The starting design is a nanobody modelled against a DUF4136 domain-containing protein from Hymenobacter, and it sits with its CDR2 edge alongside one of the target's strands. All structures and binding effects here come from computation rather than experiment.

Target sequence: MKLLLPALALTAAGLTGCISTRTAPLPADGAAQVYFTRLPERPYRELAYVEATGNAFTTRPQLLRKLQQQQARLQGDALVQVRYDFVFWWPHAGAVVVKYQ

Starting nanobody: QVQLQESGGGLEQAGDSLRLSCAASGLIFSESDMGWFRQAPGKEREFVAYINPSGGEKYYTNSVKGRFTISRDNAKNTVYLQMNSLKPEDTAVYYCARIRNLRLVLSEEGADYWGQGTQVTVSS

This is the structural model for those sequences.
Amino acid sequence: MKLLLPALALTAAGLTGCISTRTAPLPADGAAQVYFTRLPERPYRELAYVEATGNAFTTRPQLLRKLQQQQARLQGDALVQVRYDFVFWWPHAGAVVVKYQ
Amino acid sequence: QVQLQESGGGLEQAGDSLRLSCAASGLIFSESDMGWFRQAPGKEREFVAYINPSGGEKYYTNSVKGRFTISRDNAKNTVYLQMNSLKPEDTAVYYCARIRNLRLVLSEEGADYWGQGTQVTVSS
């Protein structure tokens, strides 16, 4: 329920970006700064490709939060091409941090 | 007192692979954020890759994504850069660095210690 974009809960958390377990839910479109297959419609430059590797208990939302912390550290505006996979048995995620022009 | 010593540079052909090593002494390596930078002739030193102390977080400049891999061995106080599918544009002096200010990790100003550099030359 955490990233719950039910019509109601998100009005209270709308700007905080708050931030779901079916086996591997992808973030919904309420996270406008996180892009999986689509790209932002506005011009941007790429700052860096970032990766995070978890342990056996790390979930995909936790990996996304790690990537969003890196986005903030690099002063980026969005994550694009967010991908989840495994390094051996460890959950892993990667994305490109971008800065809008 | 802090010393970073790169090794493994050389002359390669496009498409080849090369592994750089950086041995660190005089610092607490297992707690250090480490990075690789490079400087091509006539250009400013640019960020290549970063790795956090545990190895669980890594950054790469986009031009090396999928080709280069940074890693570390904390028991040997060594950070590595595996460089696959080399291109002539990778020709540069490669520097190992300890990162002090993570908010400047993509910039040379974020590092407080540097190695002497190792030359990598890639011919077509």

Numbering is sequential along each chain, not by an antibody scheme. The binder's G56, K58 and Y60 form backbone-to-backbone hydrogen bonds with the target's T53, E51 and Y49, as neighboring strands do in a sheet. In the binder's framework, N62 hydrogen-bonds to target E46, while K65 rests on target Y49 and hydrogen-bonds to Q81.

A target helix adjoins this strand. The binder's E57 lies against its Q70 and forms a salt bridge with its R73. Binder Y59 packs against target V50, Q70 and L74 and hydrogen-bonds to R73. From CDR3, L102 leans on target R73, and L106 covers target L47, A48 and L74. Every substitution below is made in the binder, on the current lead, which at first is this design.

## Trial 1: positions 54 and 100

S54->N with R100->E is expected to reduce affinity sharply. Neither S54 in CDR2 nor R100 in CDR3 has a stable contact with the target, yet the variant cannot be placed reliably. The contacts do not explain this, though the charge reversal might disturb the loop.

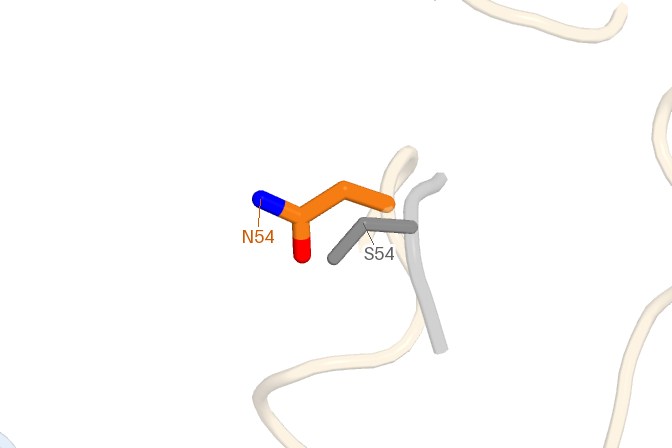
S54->N is shown with the old side chain gray and the new one orange; target residues, blue in these close-ups, are too distant to appear. Here and below, any dashes link polar atoms that lie close in one sampled model; a bond that most other predictions lack is treated as absent in the text.

## Trial 2: positions 50 and 103

Y50->E with R103->Y gives a much poorer predicted binder. Y50 in CDR2 only grazes target R73, and R103 in CDR3 grazes R73 and Q75. The variant has no convincing binding mode, a loss that such faint contacts can hardly account for.

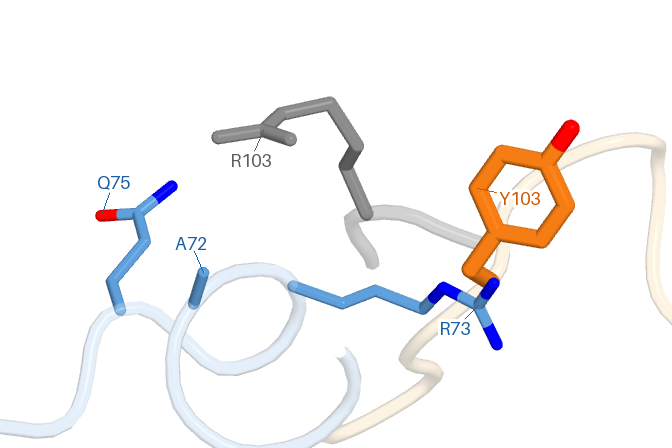
R103->Y is overlaid on the earlier pose beside target A72, R73 and Q75.

## Trial 3: positions 56 and 57

Together, G56->V and E57->Q are predicted to weaken binding greatly, and the variant's placement becomes uncertain. G56 bonds to target T53 through its backbone, which valine could also do. Glutamine keeps the shape of E57 but cannot make its salt bridge with target R73, so the lost charge is a plausible, unproven cause.

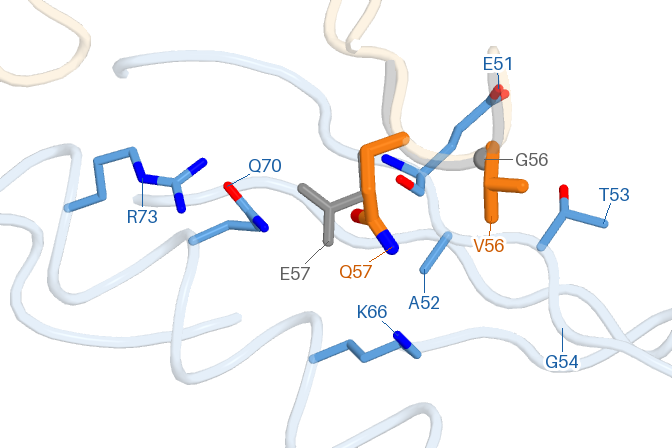
E57->Q and G56->V are overlaid on the earlier pose near target T53, K66, Q70 and R73.

## Trial 4: positions 57 and 103

The pair E57->R and R103->V is predicted to be very harmful, and no dependable complex emerges. Arginine puts a positive charge where glutamate paired with target R73, so repulsion is a reasonable inference. R103 has only glancing contacts to lose, but its share cannot be separated.

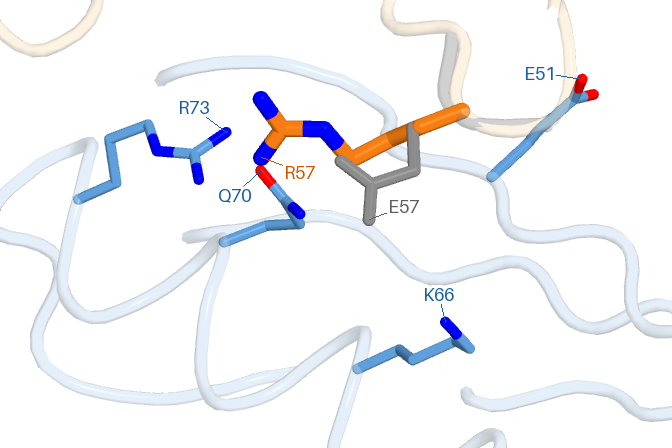
E57->R is overlaid on the earlier pose near target E51, K66, Q70 and R73.

## Trial 5: positions 58 and 102

With K58->S and L102->F, the design is far inferior by the score, and its position on the target is unresolved. Serine should be able to keep the backbone bond from K58 to target E51. L102 packs against target R73, where a rigid ring may fit less easily than an aliphatic side chain.

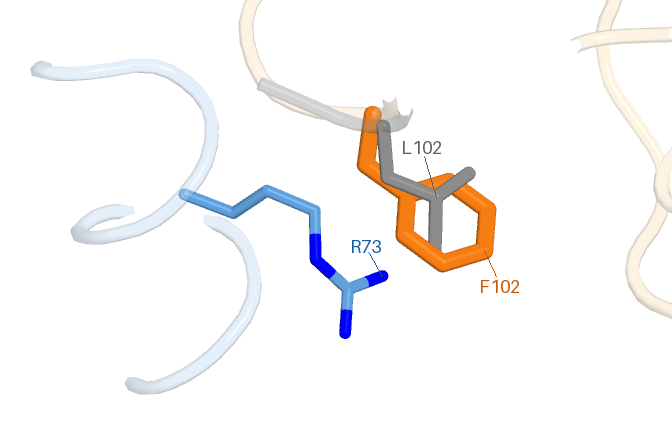
L102->F is overlaid on the earlier pose next to target R73.

## Trial 6: positions 50 and 59

Y50->W and Y59->F are expected to reduce affinity severely, again leaving no trustworthy pose. Phenylalanine retains the ring that lies on target V50, Q70 and L74 but cannot hydrogen-bond to R73. Tryptophan adds bulk at a position that scarcely reaches R73. Crowding is possible, although neither substitution is tested alone.

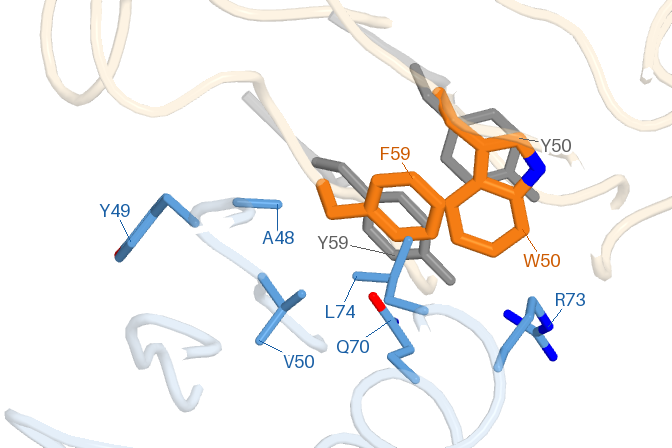
Y59->F and Y50->W are shown with target V50, Q70, R73 and L74.

## Trial 7: positions 100 and 102

R100->K with L102->V is expected to enhance affinity, and this variant becomes the current lead. K100, like the arginine, stays positive and has no lasting target contact. The shorter V102 still lies against target R73. Elsewhere, binder N62 loses its packing on target E46. No new contact explains the gain; the smaller side chains may simply help CDR3 settle.

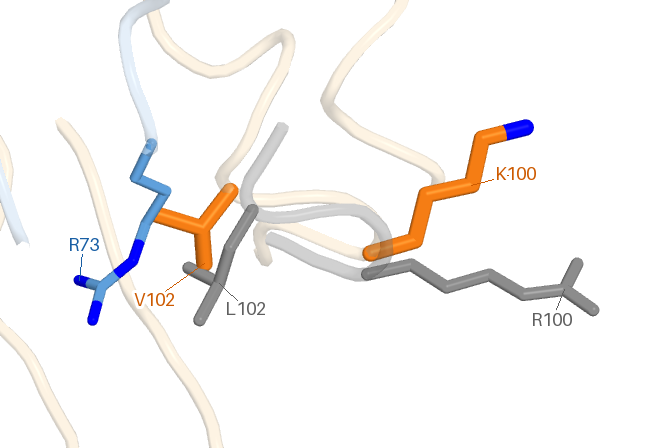
L102->V and R100->K are shown with target R73.

## Trial 8: positions 103 and 105

Combining R103->Y with V105->A yields a far poorer predicted binder that cannot be docked with confidence. R103 skims target R73 and Q75, and V105 skims L74, so the contacts say little. Tyrosine at 103 has now appeared in two large losses, which casts suspicion on it without isolating it.

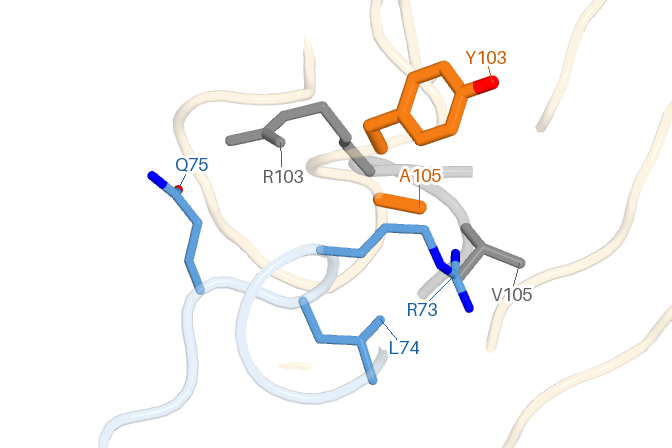
R103->Y and V105->A are shown near target R73, L74 and Q75.

## Trial 9: positions 50 and 59

Y50->S with Y59->V is predicted to strengthen binding. Both join K100 and V102 in the current lead. Position 50 has no persistent target contact before or after. V59 keeps the packing on target V50 but gives up the tyrosine's contacts with Q70, R73 and L74. Binder E57 leaves target Q70 and R73 for a salt bridge with K66, and binder N62 packs on target E46 again.

Valine is well suited to strands, and removing two rings may let the paired edges sit more comfortably. The result also suggests that the hydrogen bond from Y59 is dispensable.

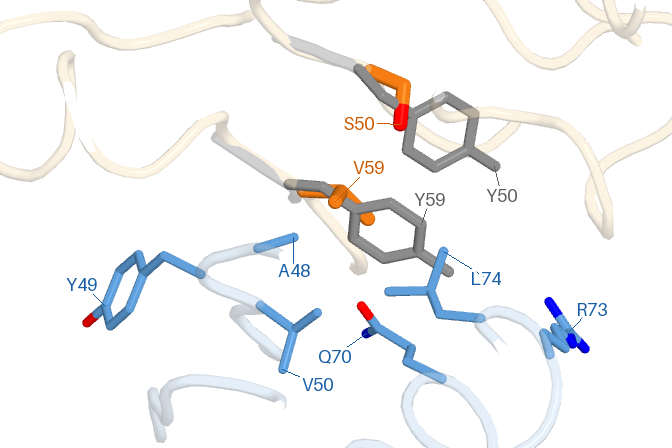
Y59->V and Y50->S are shown with target V50, Q70, R73 and L74.

## Trial 10: positions 58 and 102

K58->R with V102->I is predicted to be harmless but no improvement, so the current lead stands. R58 keeps the backbone bond to target E51, adds a salt bridge to it and hydrogen-bonds to T53. I102 packs against target R73, which V102 only brushes in this lead, and binder E57 regains its salt bridge to R73. These additions may merely repay the cost of taking polar groups out of water.

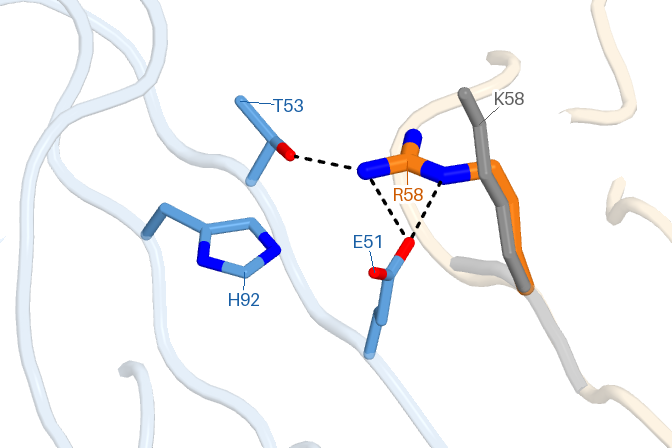
K58->R is shown with target E51, T53 and H92.

## Trial 11: positions 57 and 103

A large drop in affinity is expected from E57->K with R103->F, and the complex is no longer well defined. Lysine replaces the partner of target K66 with a like charge, probably repelling it. The ring at 103, where arginine hardly touches target R73, could also contribute.

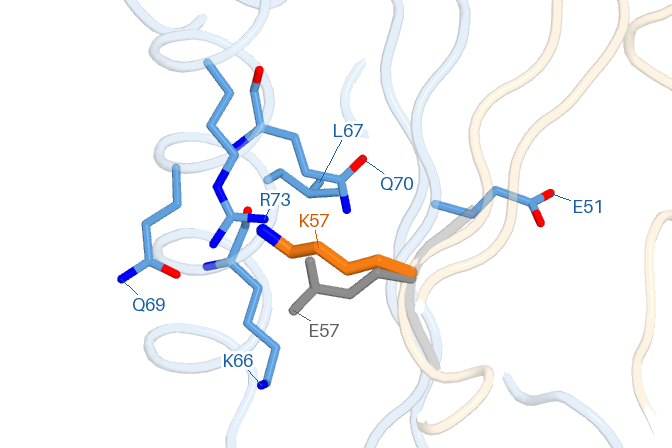
E57->K is overlaid on the earlier pose near target K66, Q70 and R73.

## Trial 12: positions 58 and 59

K58->N with V59->I leaves predicted affinity about the same, and neither is kept. N58 preserves the backbone bond to target E51, an interaction that needs no particular side chain. I59 still packs on target V50 and also reaches Q70, without evident benefit.

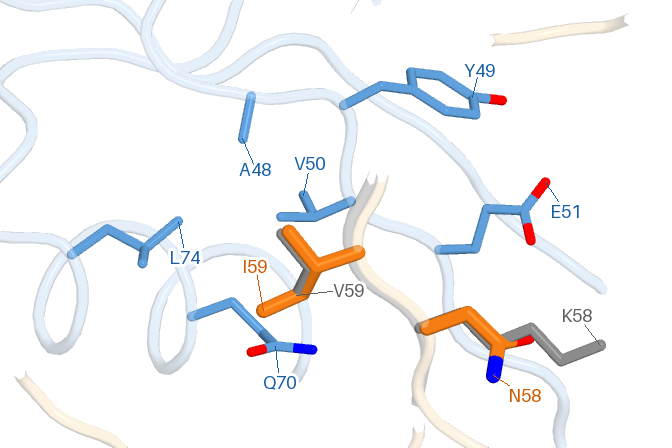
V59->I and K58->N are shown with target V50, E51 and Q70.

## Trial 13: positions 58 and 106

The variant with K58->R and L106->F is inferior by the score. R58 again adds a salt bridge to target E51 and a hydrogen bond to T53, and now packs on E51 too. Binder E57 gains a hydrogen bond to target Q70. F106 keeps leucine's contacts with target A48 and L74 but loses L47. Since R58 was tolerated in trial 10, the ring is the likelier cause.

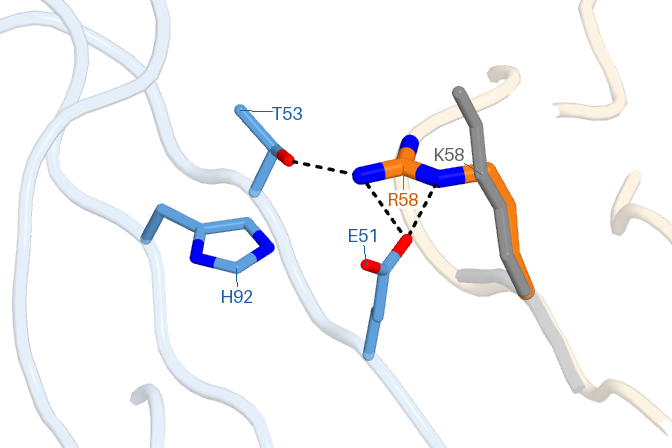
K58->R is drawn beside target E51, T53 and H92.

## Trial 14: positions 103 and 106

R103->Q with L106->F is predicted to weaken binding. Q103 grazes target R73 just as arginine does, and F106 this time retains L47, A48 and L74, so lost contacts are not the explanation. Two declines with F106 suggest that a flat ring fits this hydrophobic patch less well than branched leucine.

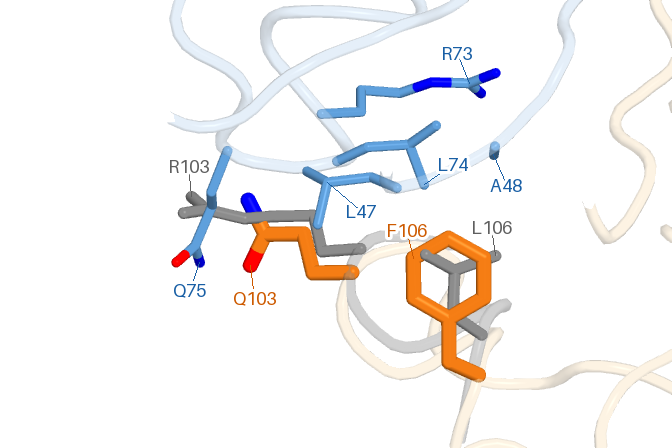
L106->F and R103->Q are shown with target L47, A48, R73, L74 and Q75.

## Trial 15: positions 56 and 59

G56->A and V59->T are predicted to be harmless, with no real gain, and the current lead is unchanged. A56 maintains the backbone bond to target T53. Threonine, shaped like valine, still packs on target V50 and adds a hydrogen bond to Q70. Binder E57 recovers its contacts with target Q70 and R73. Shape appears to matter more than polarity at 59.

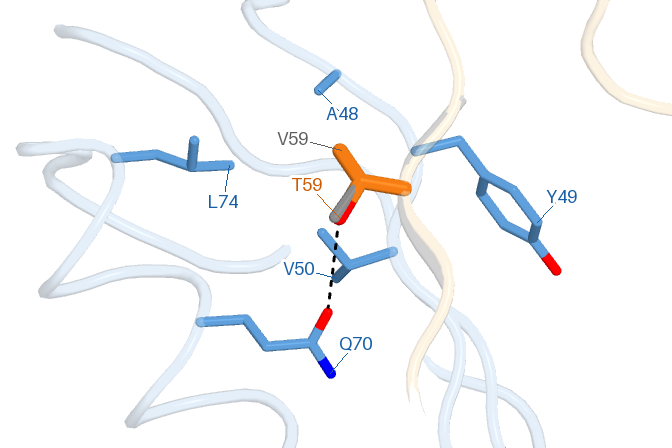
V59->T is shown with target V50, Q70 and L74.

## Trial 16: positions 57 and 103

E57->N with R103->N makes a poorer predicted binder. N57 rests against target Q70 but has no charge to pair with K66, while N103 keeps only the faint touch on target R73. The missing salt bridge is the clearest change and the probable reason.

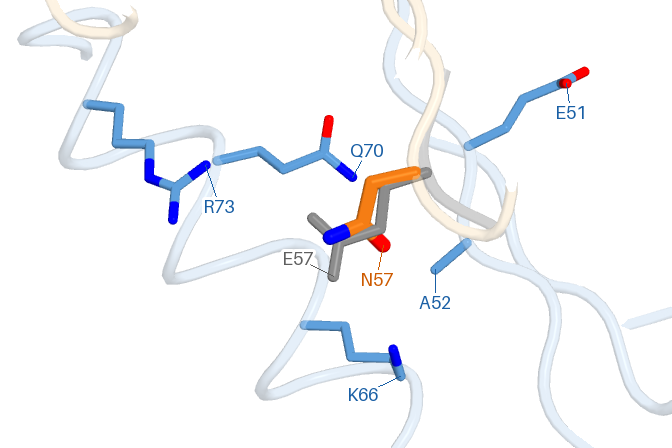
E57->N is shown with target K66, Q70 and R73.

## Trial 17: positions 56 and 58

Little change in affinity is expected from G56->V with K58->A, and neither is carried forward. The backbone bonds to target T53 and E51 both survive, and V56 adds packing on T53. The lysine side chain thus seems optional. Tolerance of valine here also points to E57->Q as the trouble in trial 3, although the lead has changed since.

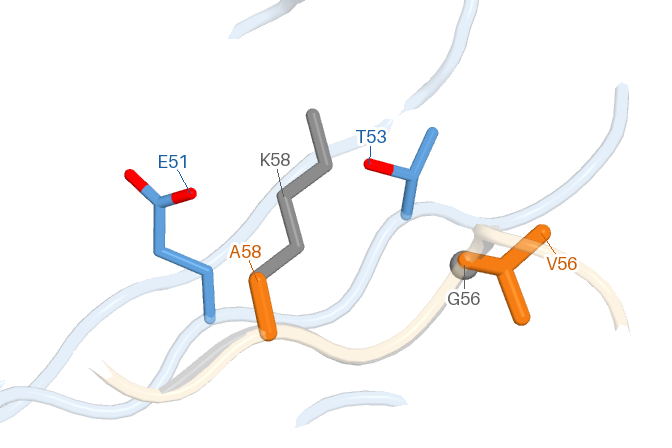
K58->A and G56->V are shown with target E51 and T53.

## Trial 18: positions 57 and 58

E57->G with K58->R is predicted to be harmful. G57 loses the salt bridge to target K66 and only brushes E51 and Q70. R58 makes its usual bonds to target E51 and T53, but binder L106 loses its packing on target L47 and A48. Arginine's extra bonds apparently cannot make up for removing the glutamate.

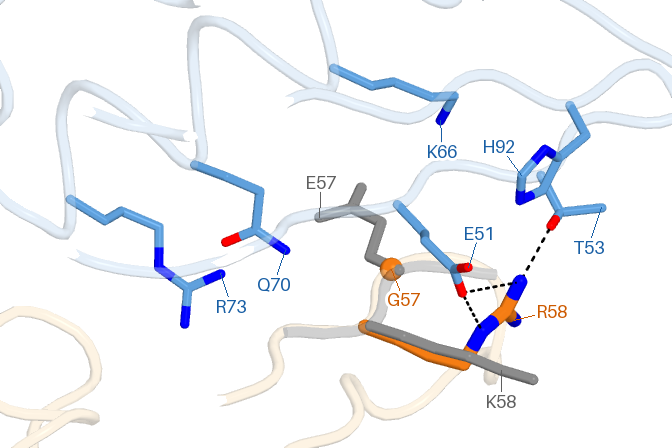
K58->R and E57->G are shown with target E51, T53, K66, Q70 and R73.

## The resulting design

The best design is the lead from trial 9, carrying Y50->S, Y59->V, R100->K and L102->V. It is a much better predicted binder than the start, and its interface is modelled with confidence.

Final nanobody: QVQLQESGGGLEQAGDSLRLSCAASGLIFSESDMGWFRQAPGKEREFVASINPSGGEKVYTNSVKGRFTISRDNAKNTVYLQMNSLKPEDTAVYYCARIKNVRLVLSEEGADYWGQGTQVTVSS

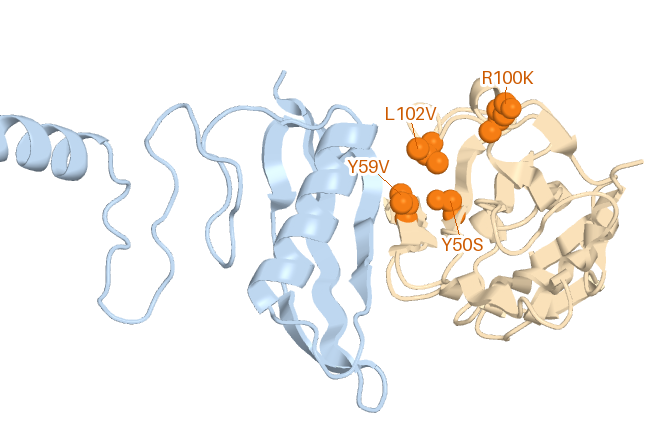
The final complex is shown with the target pale blue, the binder pale orange and the side chains that differ from the start as orange spheres.

## What this target wants

The predictions favor a binder that pairs backbone to backbone with the target's Y49, E51 and T53, through binder positions 60, 58 and 56. Side chains at 56 and 58 can vary, and extra contacts there bring no predicted gain. The framework completes this edge, with Y60 packing on target Y49 and E51, N62 on E46, and K65 on Y49 and Q81, although these binder positions were never varied.

The clearest side-chain preferences are glutamate at 57, facing the target's basic K66 and R73, and leucine at 106, over its L47, A48 and L74. A compact branched residue such as valine, isoleucine or threonine suits 59 against target V50. Serine at 50, lysine at 100 and valine or isoleucine at 102 are also favored, with the caveat that each arrived as half of a pair.

The predictions argue against neutralizing or reversing the charge at 57 and against new aromatic rings at 50, 102, 103 or 106. Arginine is best retained at 103: it makes little contact, yet every variant replacing it is a poorer predicted binder.